# Fitting a helical minibinder to a bacterial YCII-related protein

A tryptophan sits at one end of the site on this target, a bacterial YCII-related domain-containing protein. From there, the surface runs along a helix and the edge of a neighbouring sheet. Structures and outcomes here are computed, so every effect on binding is a plausible prediction rather than a measurement.

The target: MRSMPSSPTPSPRAGSDRRPESQPEFLGRPVESDLPRASCLMSAVVAGVETRRPDMKYFVLLAGYGEMRTWDELTPEEQEAGIARHVAFGEACAARDGVEIVSAEALGDGSSATTLRTRGGQMTVTDGPFAEAAEHIGGYYLLDAPDLDTVIELCRILPAYDIDIRPVIDTP

The starting binder, 65 residues long: MSPEIESLISQLIRRLKRYIRLVARFAKNRGNLSSKERFRYIFRMATEFSRIKKLVKKLIKIINR

Here is the predicted structure of the unmutated complex.
Amino acid sequence: MRSMPSSPTPSPRAGSDRRPESQPEFLGRPVESDLPRASCLMSAVVAGVETRRPDMKYFVLLAGYGEMRTWDELTPEEQEAGIARHVAFGEACAARDGVEIVSAEALGDGSSATTLRTRGGQMTVTDGPFAEAAEHIGGYYLLDAPDLDTVIELCRILPAYDIDIRPVIDTP
Amino acid sequence: MSPEIESLISQLIRRLKRYIRLVARFAKNRGNLSSKERFRYIFRMATEFSRIKKLVKKLIKIINR
């Protein structure tokens, strides 16, 4: 089992998961030591009990492999390493205060895409991705997280995807 | 039992049911999966498991208040 490196520079994070063989843990994580600042939760406090909530949601789009090609061009060992990185990412998100995977899906590759374009009021439908870069979109994560730096730190665990991170615009 | 705990337990049960169905489907199809299909199953199982762990962590925190 490969342990994740920890970084002391960004905001505090749940440390590396030193799991003997990464089994599910019911009670293995430190008791939460961080509470949201009272000022950040004043509008959300009811009955005098403060609750922790993340600052934002982030859409994490997993594009192609910047140094790797398609899935089928990977060796079986590279494929297994990538799978293990996704598992480790999920463990790290579960362990990190203020972080939660809201949803995630693996997507079909560009050969399964359908593109709609409208030009001059005329819509066309074509097979394939909308652009060459979209050929390699393979999945996404939607995360609750306190800030972008936390998302970037966690994404270091993932395989070497090209990754597009967008904050989700909250509705007032 | 408080409404908050009941809600989290309901969510946990729903997530556990989804996870168990994924594991069962994976096991049933194991001999017939391409490597990409195997990855997609493991990706989904890992995601559900991560969400389950987060719910358990929330429950433990409330119970230990």

The binder has two helices, and the second lies along the site, beginning at the target's tryptophan, W71. Each design changes the running best and is compared with it. Substitutions are always in the binder, and the partners they touch belong to the target.

## 1. What happens when two serines become alanines?

S35A replaces a serine that rests on W71 and hydrogen-bonds to it. S50A replaces one that sits against G90 and bonds to its backbone.

The design ranks far worse. A35 makes a backbone hydrogen bond to W71, and A50 still touches G90 without bonding to it. The pose shifts, and the binder's K36 leaves W71. The hydroxyls may help hold the helix in register.

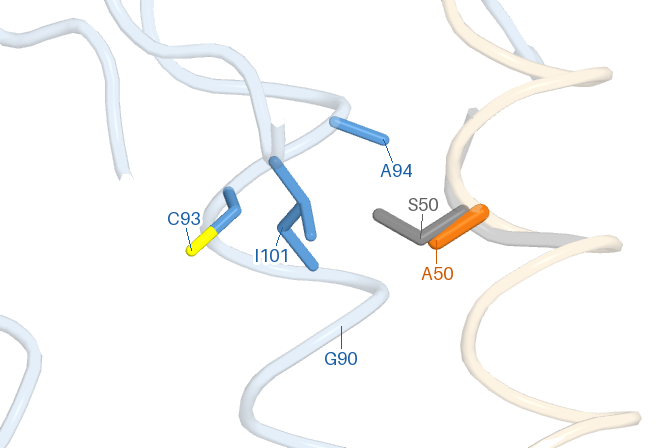
S50A near target G90, C93, A94 and I101, with the old side chain gray, the new one orange and the target blue, as in all close-ups. Dashes in these pictures mark polar contacts in a single prediction; only those that persist from model to model count as bonds in the text.

## 2. Can lysine and histidine stand in for arginines?

R44K alters a salt bridge partner of E105. R51H replaces an arginine that lies on I101 and bonds to the backbone of I101 and V102. S7A is away from the interface.

This one ranks far worse, with no reliable placement on the target. Histidine may be too short to reach the strand, though R44K could also contribute.

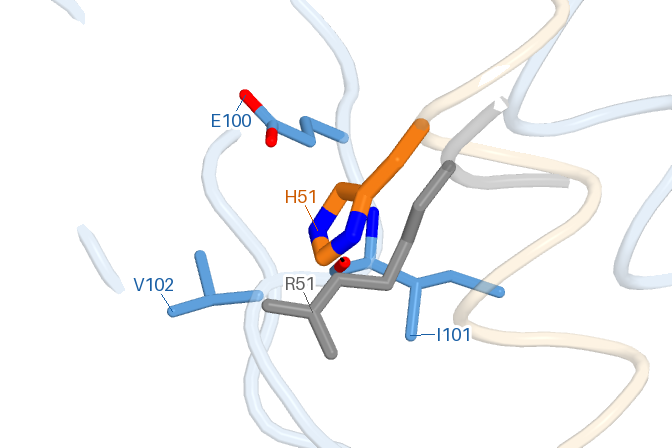
R51H beside target E100, I101 and V102.

## 3. How do changes to two phenylalanines play out?

F39S removes a ring nestled among W71, I83 and H86. F49Y adds a hydroxyl to one that only grazes E91.

The result ranks far worse, and its binding position is uncertain. F39S is the likelier cause, since serine cannot fill the space a phenyl ring leaves.

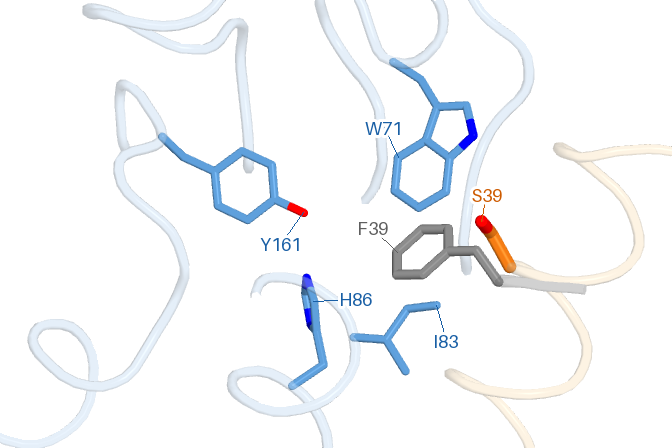
F39S, overlaid on the earlier pose, with target W71, I83, H86 and Y161.

## 4. What do glutamates do in the first helix?

I13E and R18E replace residues that have no lasting contact with the target.

The pair ranks better and becomes the running best. Neither glutamate settles against the target, so contacts do not explain the gain. Tempering the binder's strong positive charge is one possibility.

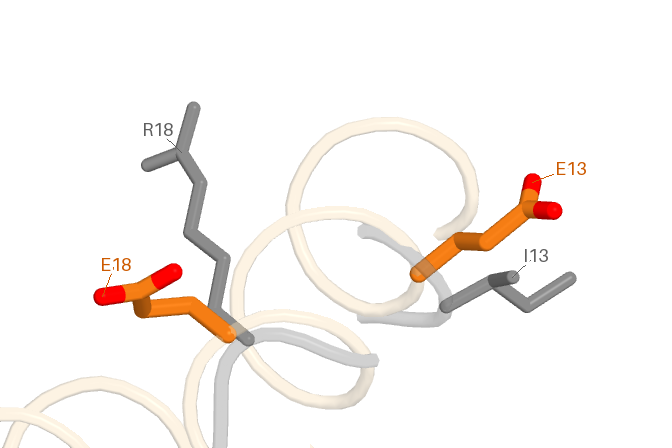
R18E and I13E, with no target residue near enough to draw.

## 5. What if three positive charges become neutral?

R38F and K61T replace salt bridge partners of E80 and D97. K54L replaces a lysine that touches A94 and E100 and bonds to the backbone of A94, R96 and V99.

The design ranks far worse and has no convincing pose. K54 appears to cap the end of the target helix, where backbone carbonyls welcome a positive charge. Leucine cannot do that, but the lost salt bridges may matter too.

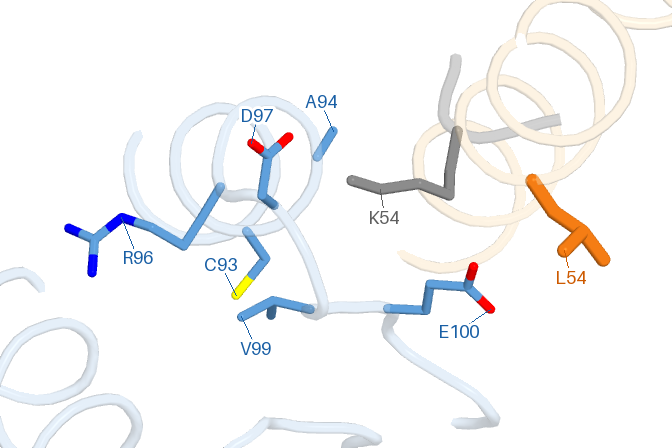
K54L among target A94, R96, D97, V99 and E100.

## 6. What comes of a glycine near the tryptophan?

K36G removes a lysine that leans on W71 and pairs with D72 and D109. It comes with F49R, at the fringe near E91, and L16I, away from the target.

Together they rank better, and all three are carried forward. G36 only brushes W71, R49 remains marginal, and the binder's R40 regains a starting contact with A106. Removing the lysine may let the helix settle, or arginine may suit an exposed position better than phenylalanine. No design separates these effects.

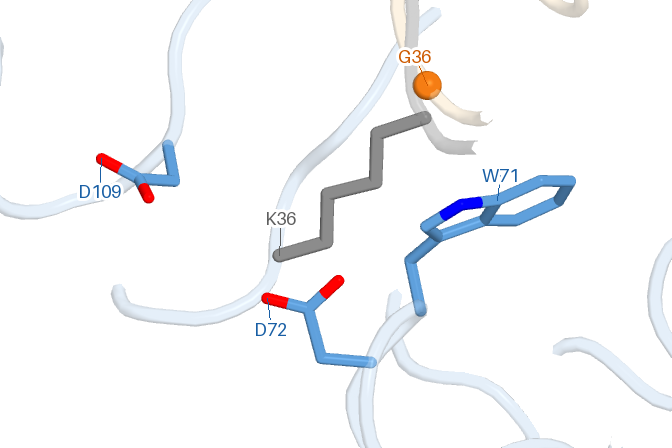
K36G near target W71, D72 and D109.

## 7. How does histidine fare alongside two tyrosines?

R14Y and R15Y change residues outside the interface. R51H again replaces the arginine that rests on I101 and bonds to V102's backbone.

The combination ranks far worse, without a dependable pose. R51H is shared with design 2, which casts suspicion on it.

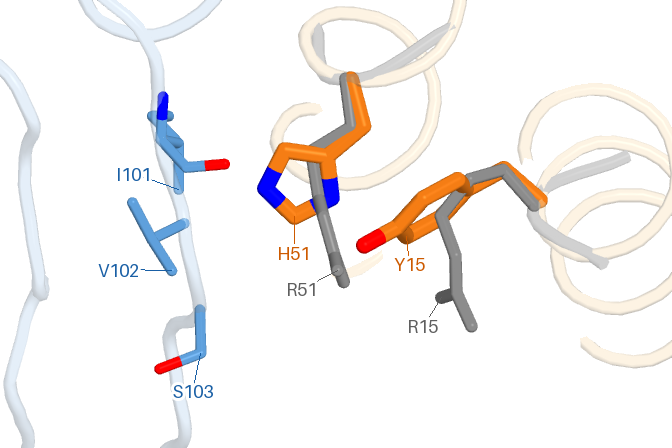
R51H and R15Y, overlaid on the earlier pose, with target I101, V102 and S103.

## 8. Does position 50 need a side chain?

S50G removes the hydroxyl bonded to G90's backbone. F26L shrinks a first-helix residue that makes no regular target contact.

This design ranks far worse, and its placement is unresolved. Glycine gives up the hydrogen bond and tends to loosen helices, while F26L could disturb the binder's own packing.

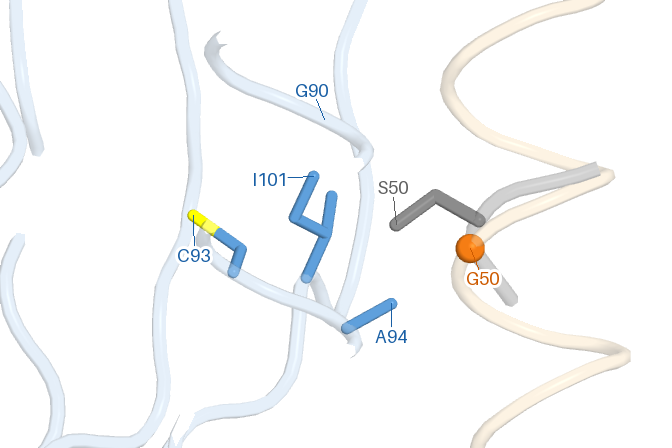
S50G near target G90, C93, A94 and I101.

## 9. Is there room for tryptophan over the strand?

T47W enlarges a threonine that sits on A104. R49Q changes the arginine skimming E91.

The pair ranks far worse, and no clear pose emerges. An indole probably crowds the space between the binder helix and the target strand, although R49Q is not tested alone.

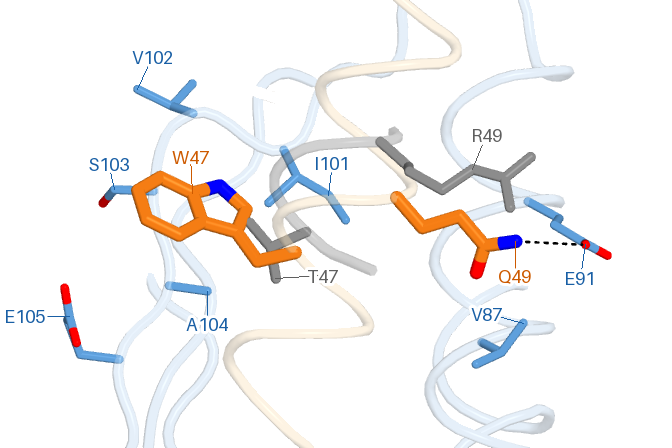
T47W and R49Q, with target V87, E91 and the strand from I101 to E105.

## 10. Are similar polar side chains interchangeable?

R38K, K53Q and K58R alter the salt bridge partners of E80, E91 and E100, respectively. K53 also lies against E91 and A94.

The design ranks worse. R58 keeps its bridge, but K38 loses steady contact and Q53 retains only A94. The binder's F39 also leaves I83, and S35 trades packing on W71 for a backbone hydrogen bond. Arginine's reach at 38 and the charge at 53 may both count.

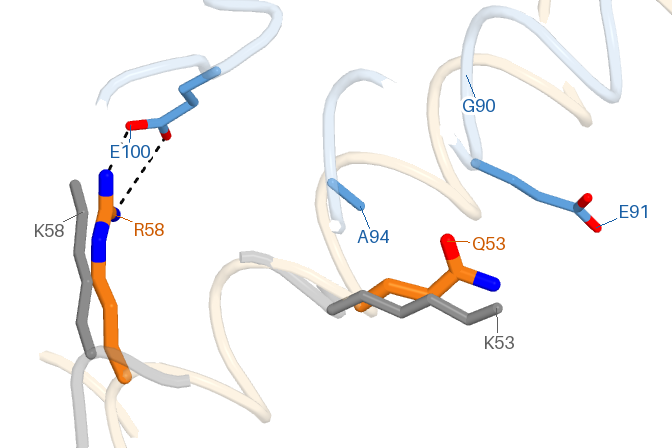
K53Q and K58R near target G90, E91, A94 and E100.

## 11. What does R51H do in different company?

E6R and L22T lie away from the target, while R51H replaces the arginine against I101 and V102.

Again the outcome ranks far worse, with no trustworthy pose. The recurring histidine is the simplest explanation, though a threonine at 22 could also weaken the fold.

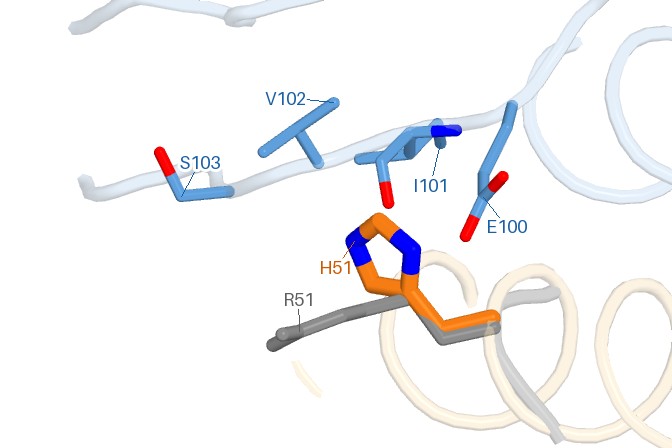
R51H, overlaid on the earlier pose, with target E100, I101, V102 and S103.

## 12. Can methionine take a ring's place?

F39M puts a flexible chain where phenylalanine meets W71, I83 and H86. R38Y replaces the arginine paired with E80.

These rank far worse, leaving the binding position unclear. Methionine is hydrophobic but lacks a flat aromatic face, and tyrosine cannot form the salt bridge. Either could be responsible.

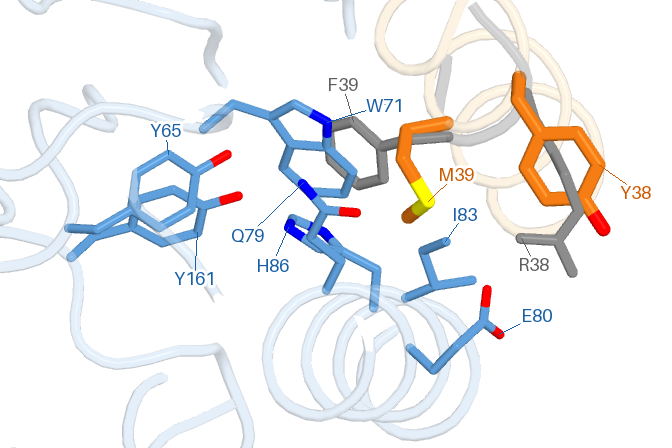
F39M and R38Y, overlaid on the earlier pose, with target W71, E80, I83 and H86.

## 13. What follows from shortening three interface residues?

F39L replaces the ring against W71, I83 and H86. R40K changes the residue on A106, and R51Q the one against I101 and V102.

The design ranks far worse, and the pose moves. L39 touches H86 and the target's P10, K40 hardly reaches A106, and Q51 bonds to I101's backbone. The binder's S50 switches its hydrogen bond from G90 to I101, while A46 and T47 lose their partners. The shorter side chains seem unable to hold the original register.

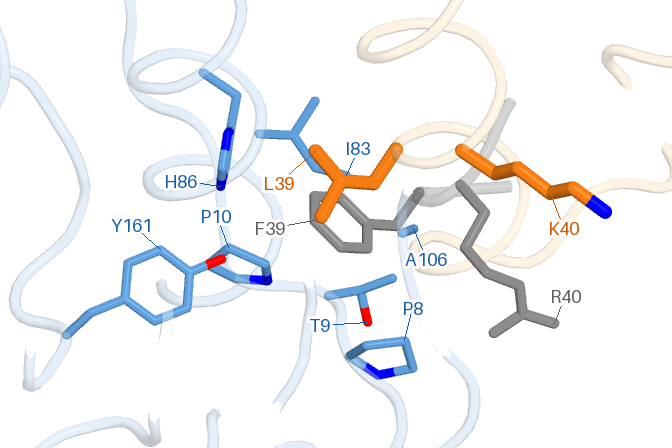
F39L and R40K with target P10, I83, H86 and A106.

## 14. What about isoleucine at 43 and glutamate at 50?

F43I replaces a ring surrounded by H86, A104, E105, A106 and Y141. S50E replaces the serine against G90.

This pairing ranks far worse and yields no credible pose. Isoleucine likely underfills the pocket, while glutamate puts bulk and charge into a tight spot.

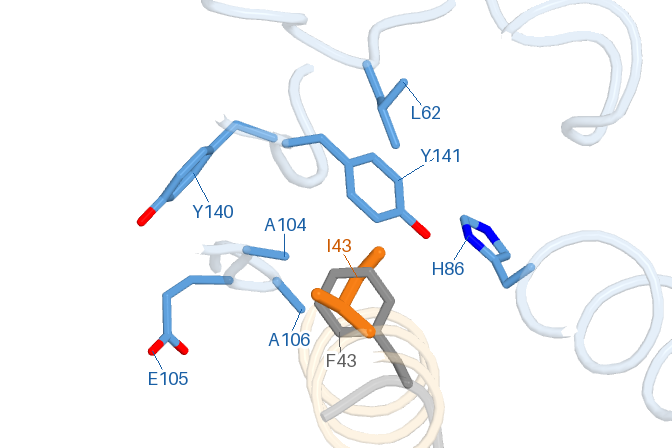
F43I among target H86, A104, E105, A106 and Y141.

## 15. How does S50A behave with a longer neighbour?

S50A again removes the hydroxyl bonded to G90. K57R replaces a lysine bonded to the backbone of A94 and A95.

The design ranks worse. A50 keeps only its packing, and R57 bonds to A94 while resting on A95. The binder's K53 slips off A94, and S35 no longer packs on W71. Lost hydrogen bonds plausibly explain the decline. Its smaller size than in design 1 hints that S35A mattered there, though the backgrounds differ.

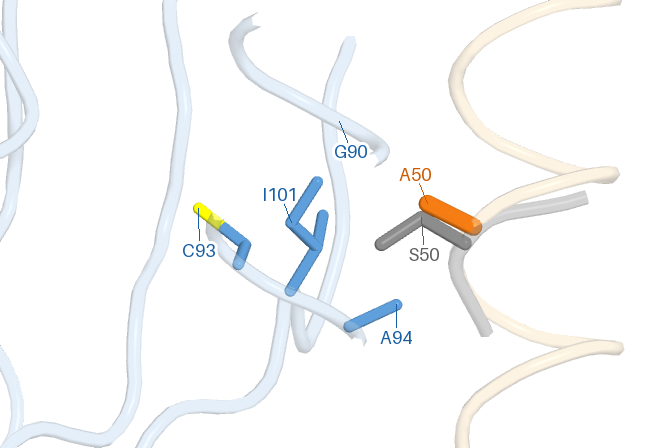
S50A near target G90, C93, A94 and I101.

## 16. Does the pocket accept a hydroxyl?

F43Y extends the ring between H86 and the sheet. S35P replaces the serine bonded to W71, and R51K the arginine against I101 and V102.

The trio ranks far worse. Y43 keeps the pocket contacts and adds backbone hydrogen bonds to E105 and Y140. P35, however, only grazes W71 and Q79, and K51 bonds to V102 but leaves I101. Those losses may outweigh the new bonds, or burying a hydroxyl may itself be costly.

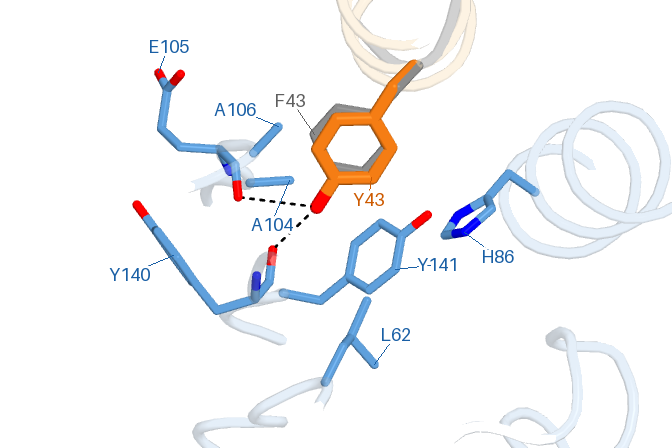
F43Y among target H86, A104, E105, A106, Y140 and Y141.

## 17. What if glutamine, glycine and isoleucine enter together?

R38Q changes the partner of E80, S50G the partner of G90, and R51I the partner of I101 and V102.

The design ranks far worse, with no well-defined placement. A salt bridge and side-chain bonds to the target backbone all become impossible, which probably removes too many anchors.

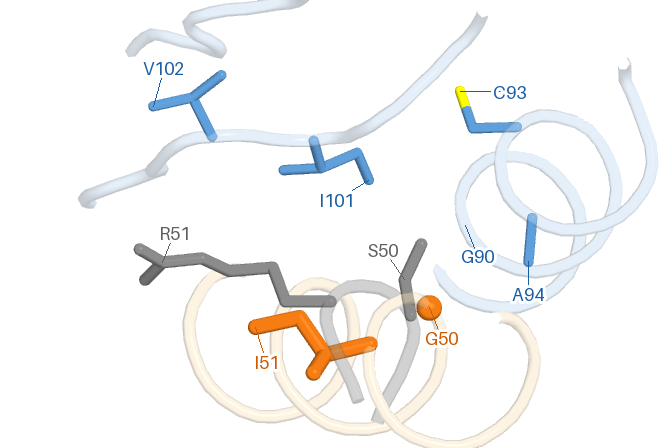
S50G and R51I near target G90, A94, I101 and V102.

## What the predictions favor

The overall best is design 6, which carries I13E, L16I, R18E, K36G and F49R. It ranks better than the start and has a confidently predicted interface.

Its sequence: MSPEIESLISQLERRIKEYIRLVARFAKNRGNLSSGERFRYIFRMATERSRIKKLVKKLIKIINR

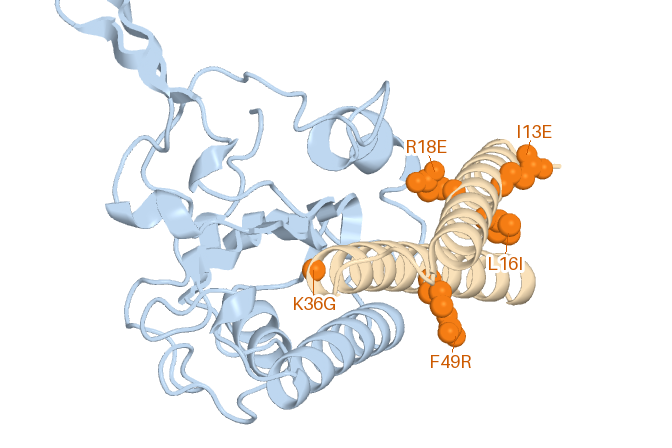
The final complex, with the target pale blue, the binder pale orange and side chains that differ from the start as orange spheres.

The predictions favor a helix with two phenylalanines: F39 against the target's W71, I83 and H86, and F43 between H86 and the sheet. Binder I42 and A46 add hydrophobic contact with I83 and V87. Compact polar residues suit the close approaches, with S35 at W71, T47 over A104 and S50 against G90.

Long, positive side chains supply the rest. Binder R51 reaches the strand edge at I101 and V102, while K54 and K57 meet backbone at the end of the target helix. R38, K53 and K58 pair with E80, E91 and E100.

Because substitutions come in groups, each preference is an inference. The patterns to avoid are replacing either phenylalanine, removing the serine hydroxyls, adding bulk at 47 or 50, and exchanging R38 or R51, even for lysine. The room for predicted improvement lies in the first helix and at the interface's margins, at positions 36 and 49.